Biochemist: The target is a YqcC family protein from Salinimonas: MLYCAANYHQTIFCVPDKAFIQNQLTKIEQYLKQENLWSAKVPSDAAMSSATPFAADAMPFEQWLQFIYIPKMRDYLAQNDWVPDNMQVAPMAHEVFASNHLTLTHLLMTLDNLSRAKND

The starting binder is a nanobody, numbered sequentially along its chain: QVQLVESGGGLVQAGGSLRLACIASGRSLRYDAMAWFRQAPGKEREFVAAIAPGGGTTYYGESVKGRFTISRDNAKNTVYLQMNRLKPEDTAVYFCAANYLLGDDYDNPRQYAFWGQGTQVTVSS

Predicted structure:
């Protein structure tokens, strides 16, 4: 866990929190911008309304991250203390990018892992 | 801030019908899946129905299939639940939910970010 603290007795404890999750979303956004995967063009209303997982019938995966995943996660965190259950976004990143953009895939995997750890 | 307000609940005889509405405010939810859940006293929250953002795909709990119909009107930022052939077992507080994130897990309440206050439906014998 990246957010660790030591108390007065040198006991180290690491607790992921809402701020950690928000920072992960910021890192994903920054990576997309840095790697020229961030789009200036907003998808059509039809594409934004896709019922297909990851809107795979209607937009590239990086645009799904930009226009759907990140905004909805931020809305969710405004109302909740944690991520939704059972996210599997990193496997899709691996399908789309293979060995490219592994930093992005690992950022997404961190969030996916948190979506399962709370229930275990 | 998104706010969901349910209406249309009340007391009804077994075999009767009710139509619930859930009006969203704060922003458009046209890109969100929306759902109805219900909770009877002493029981866990139960999935009733969900509708995809485009409105063409719907999902139902087994106990309500064939009796309940979910629909949406994105121009009015509203989702509806038409409840027919009501049974005493349908007695519950009915909650509207929105901002389904991802996955195919529409029946999981933890997938929804926004919730209404609920409306009581009571079905008498």

Structural biologist: The structures and effects we discuss are a model's predictions, plausible but unverified by measurement.

Biochemist: My colleague thinks Y100L, in the binder's CDR3, weakens binding. Is that true?

Structural biologist: No, it is predicted to bind more strongly, and becomes the parent. Either residue makes a backbone hydrogen bond to target K72. Nearby, binder N99 gains contact with K72, while L101 trades K72 for target Y69 and M87, so leucine may help the loop settle differently.

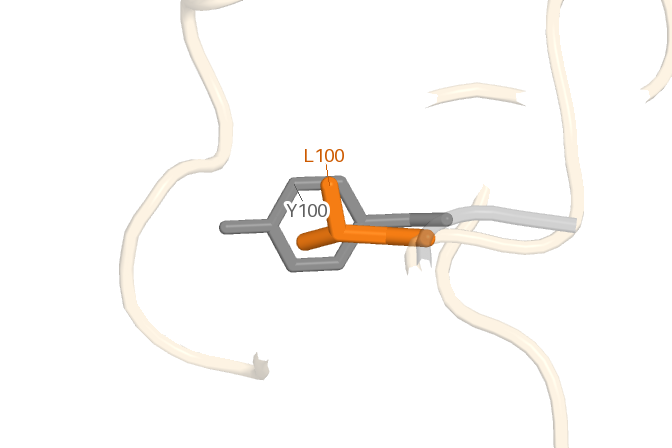
Y100L is shown with the old side chain gray and the new one orange; target residues, blue in these close-ups, are too distant to appear. Only one of the repeated predictions is pictured each time, with dashes for its possible hydrogen bonds; a bond that most other predictions lack is treated as absent in the text.

Biochemist: Would R30T, in CDR1, be worth keeping?

Structural biologist: No, predicted binding declines. Arginine forms a salt bridge with target D45, whereas threonine, short and uncharged, finds no lasting contact.

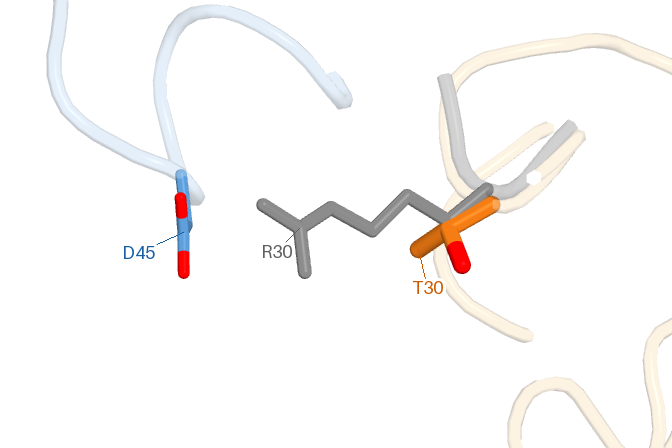
R30T is shown with target D45.

Biochemist: Is L102F, in CDR3, beneficial, detrimental or neutral?

Structural biologist: Neutral in the model, so the parent stays. Leucine lies against target F54 and W64; phenylalanine keeps W64 and exchanges F54 for M87 and V89. One hydrophobic fit seems about as good as the other.

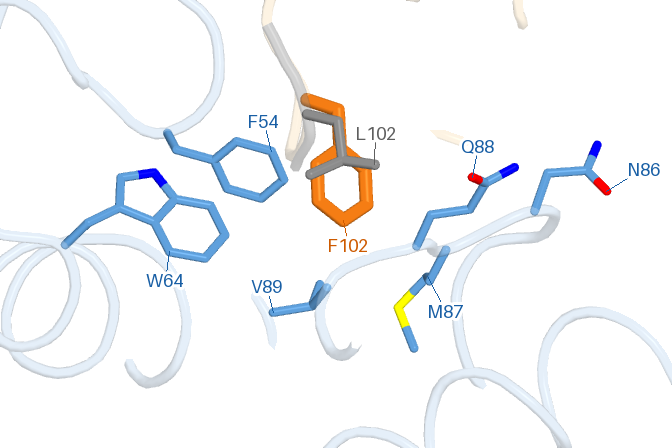
L102F is shown with target F54, W64, M87 and V89.

Biochemist: Does the candidate D32F/G54P/Y106F, spanning all three CDRs, bind more poorly than the parent?

Structural biologist: Yes, far more poorly by prediction, with no reliable placement on the target. In the parent, D32 pairs with target K72, G54 grazes target S49, and Y106 has no consistent contact. Losing the salt bridge or stiffening CDR2 could hurt, but the effects cannot be separated.

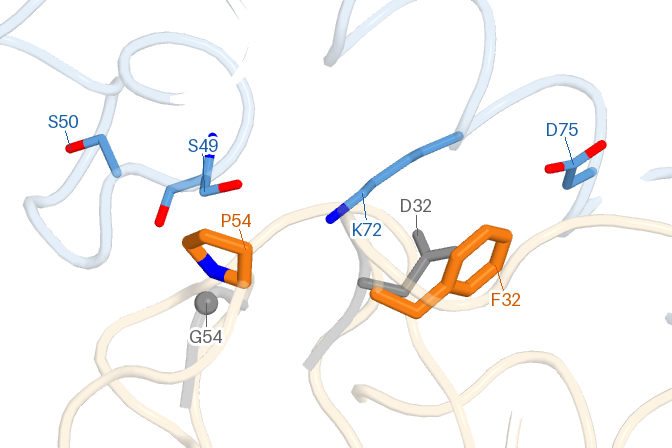
D32F and G54P are laid onto the parent's pose near target S49 and K72.

Biochemist: Should we adopt P53H/L100Q/R110H, in CDR2 and CDR3?

Structural biologist: No, expected binding falls sharply and the pose becomes uncertain. In the parent, binder P53 rests on target S49, L100 bonds to K72, and R110 to Y76 and D85. Any of the replacements could disturb these contacts.

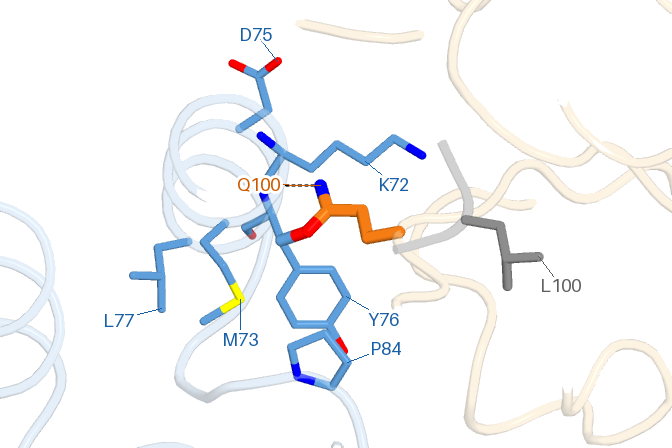
L100Q is shown with target residues including K72, M73, Y76 and P84.

Biochemist: Which label fits G54W alone?

Structural biologist: Strongly detrimental in the prediction, with no convincing bound arrangement. This CDR2 glycine only brushes target S49. Since the candidate containing proline here also loses its pose, I infer that the turn needs glycine's small size or backbone freedom.

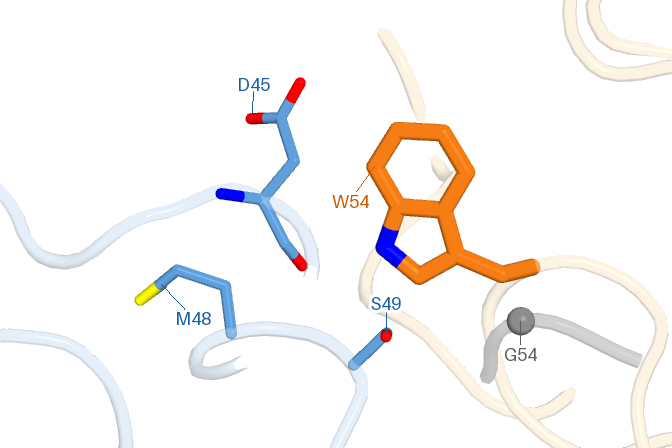
G54W is shown with target D45, M48 and S49.

Biochemist: Is my colleague right to expect weaker binding from R110I, in CDR3?

Structural biologist: Yes, the model agrees. Isoleucine keeps the hydrogen bond to target Y76 and still touches D85, but the bond between its backbone and that of D85 disappears. Binder L102 also leaves target F54. A branched hydrophobic residue may sit less well beside this acidic loop position.

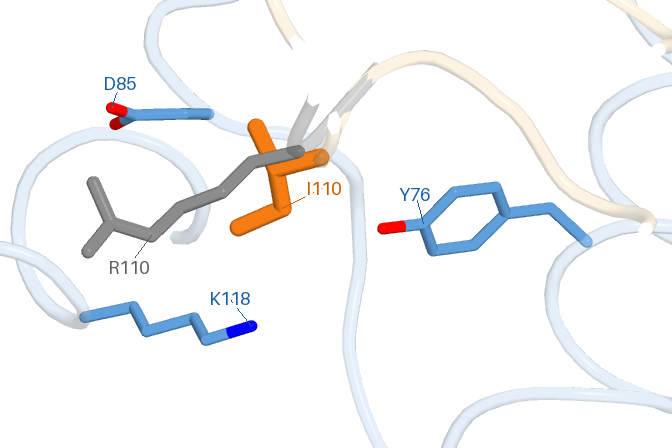
R110I is shown with target Y76, D85 and K118.

Biochemist: Is Y112F, further along CDR3, worth adopting?

Structural biologist: No, computed binding weakens. Both rings only skim target Y76. Binder L102 loses target F54, but L101 gains K72 and R110 gains a salt bridge with D85, so the contacts offer no clear explanation.

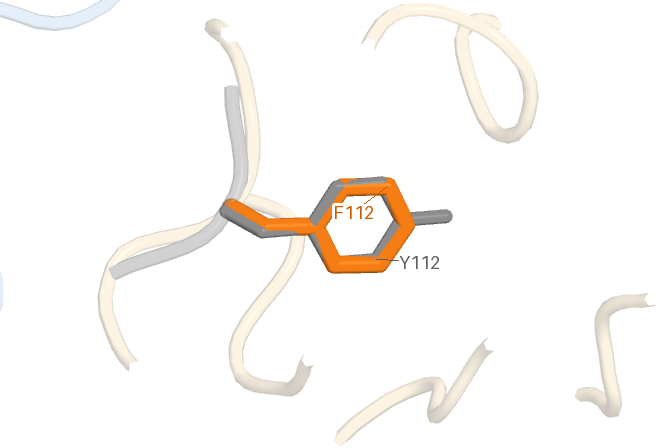
Y112F is shown with no target residue near enough to draw.

Biochemist: How would you classify Y31D, in CDR1?

Structural biologist: As highly detrimental to predicted binding. Tyrosine hydrogen-bonds to target D45 and lies against it and M48. Aspartate keeps M48 and bonds to S49, but loses D45. It probably suffers from lacking the ring and bringing negative charge near an acid.

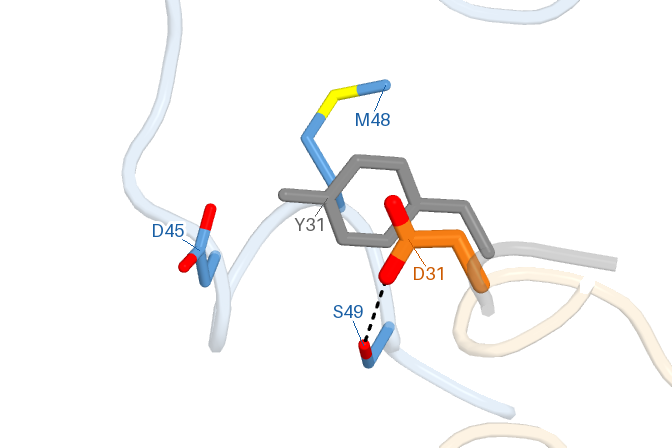
Y31D is shown with target D45, M48 and S49.

Biochemist: My colleague suspects L102Y binds less well than the parent. Does it?

Structural biologist: No, modelled binding is comparable, and we keep leucine. Tyrosine retains target W64, gives up F54 and hydrogen-bonds to the backbone of Q88. As with phenylalanine, the position seems to tolerate a ring without rewarding it.

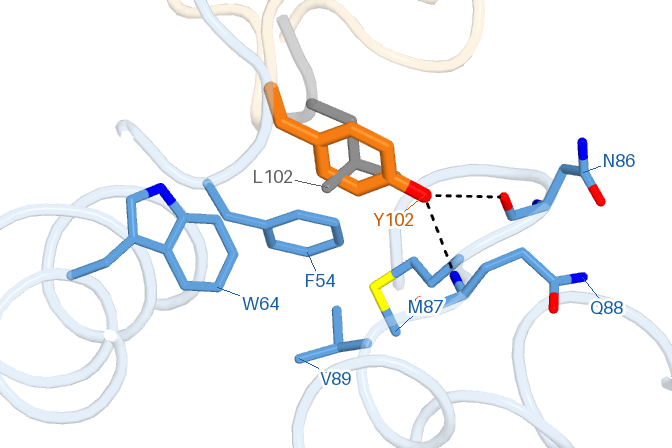
L102Y is shown with target F54, W64 and Q88.

Biochemist: Would G103I, next door, be worth keeping?

Structural biologist: Yes, predicted binding improves, making this the parent. Glycine hardly reaches target A51, while isoleucine nestles against target A51 and P53. It probably covers nonpolar loop surface that glycine leaves open.

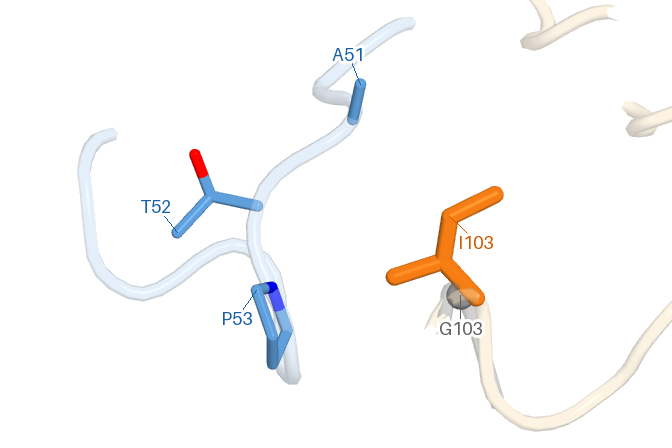
G103I is shown with target A51, T52 and P53.

Biochemist: Give me one label for R30V/Y31M/D32R, in CDR1.

Structural biologist: Detrimental, severely so in the model, which cannot settle on a pose. The mutations remove the salt bridges to target D45 and K72 and the tyrosine's hydrogen bond, and put positive charge near K72. All are plausible contributors.

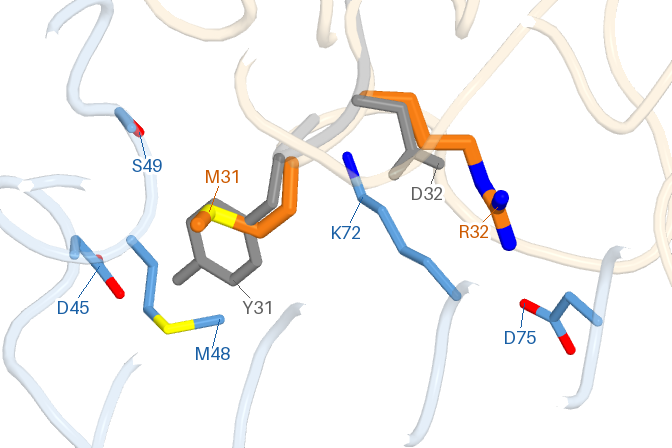
Y31M and D32R are laid onto the parent's pose near target D45, M48 and K72.

Biochemist: Is it true that L101S/R110T/Q111D, in CDR3, binds worse than the parent?

Structural biologist: Yes, it is predicted to be much worse, without a dependable pose. Parent L101 lies among target Y69, M73, P84 and M87, while R110 and Q111 bond to the backbone of target D85. Serine offers little hydrophobic surface and aspartate may repel D85, though neither is tested alone.

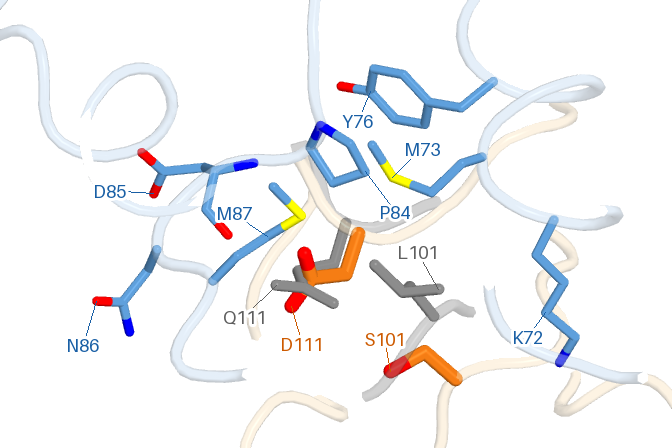
L101S and Q111D are laid onto the parent's pose near target M73, P84, D85 and M87.

Biochemist: Would adopting N99D/Q111H/F114K, also in CDR3, help?

Structural biologist: No, expected binding drops steeply. D99 turns a contact with target K72 into a salt bridge, but sits near the like-charged D75. H111 adds contacts with target P84 and D85, and K114 bonds to Q79 but loses phenylalanine's contact with D75. Binder L100 and R110 lose backbone bonds to K72 and D85. The new polar contacts apparently cannot offset the combined costs.

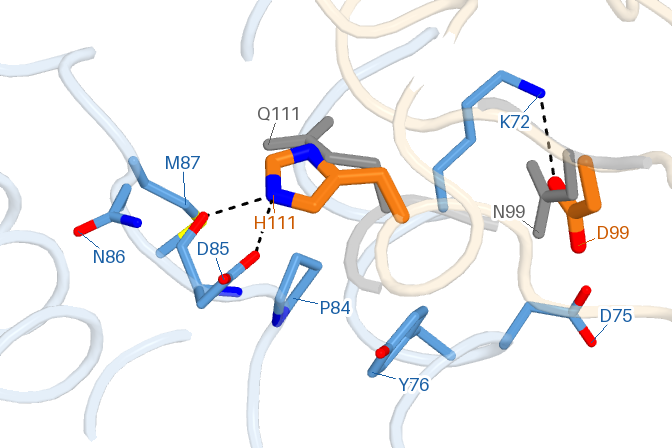
Q111H and N99D are shown with target K72, D75, P84 and D85.

Biochemist: Is A52G/G56D/N99I, in CDR2 and CDR3, beneficial, detrimental or neutral?

Structural biologist: Beneficial by prediction, so it becomes the parent. Position 52 still grazes target A51, position 56 still lacks a stable contact, and I99 touches target K72 less than asparagine does. However, the pose shifts: framework Q1 and V2 reach target Q79 and Y31 gains S49, while L101, L102 and I103 leave target P84, W64 and A51, respectively. The reseating may explain the gain, but no single mutation can be credited.

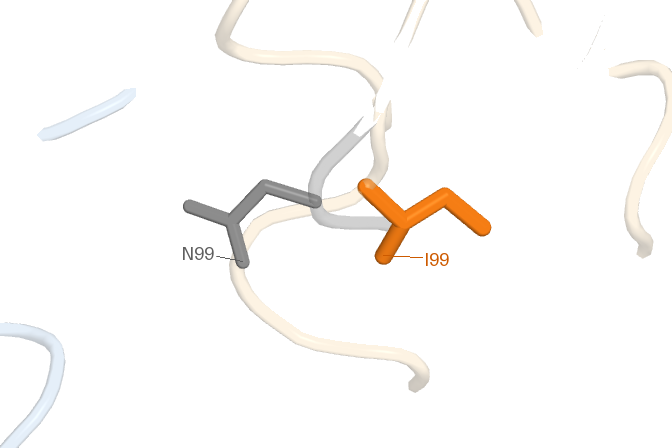
N99I is shown with the old binder laid onto the new pose and no target residue within drawing range.

Biochemist: Which design is best overall?

Structural biologist: That one, carrying A52G/G56D/N99I/Y100L/G103I. It has a confidently modelled interface and far better predicted binding than the start: QVQLVESGGGLVQAGGSLRLACIASGRSLRYDAMAWFRQAPGKEREFVAAIGPGGDTTYYGESVKGRFTISRDNAKNTVYLQMNRLKPEDTAVYFCAAILLLIDDYDNPRQYAFWGQGTQVTVSS

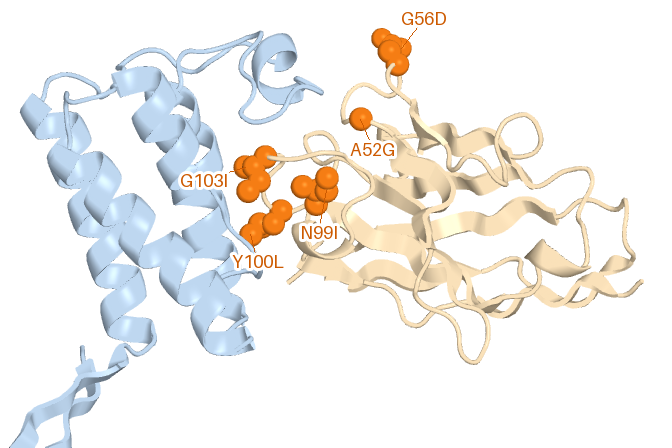
The final complex shows the target pale blue, the binder pale orange and side chains differing from the start as orange spheres.

Biochemist: What does this target want from a binder?

Structural biologist: The predictions favor a hydrophobic CDR3 flanked by matched charges. In the final pose, binder L100 contacts target K72, Y76 and P84; L101 meets W64, Y69 and K72; L102 follows the loop from A51 to F54; and I103 lies against F54, W64, M87 and Q88. Binder A113 and F114 cover target Y76. Aromatics at 102 are tolerated in the earlier pose, without gain.

Around this core, the model favors binder R30 and Y31 facing target D45, and R110 beside target D85. Binder D32 pairs with target K72, though it is never mutated alone. Keep binder G54 and Y112 despite their faint contacts. The predictions argue against bulk at 54, shortening the arginines, and placing acids near the target's aspartates.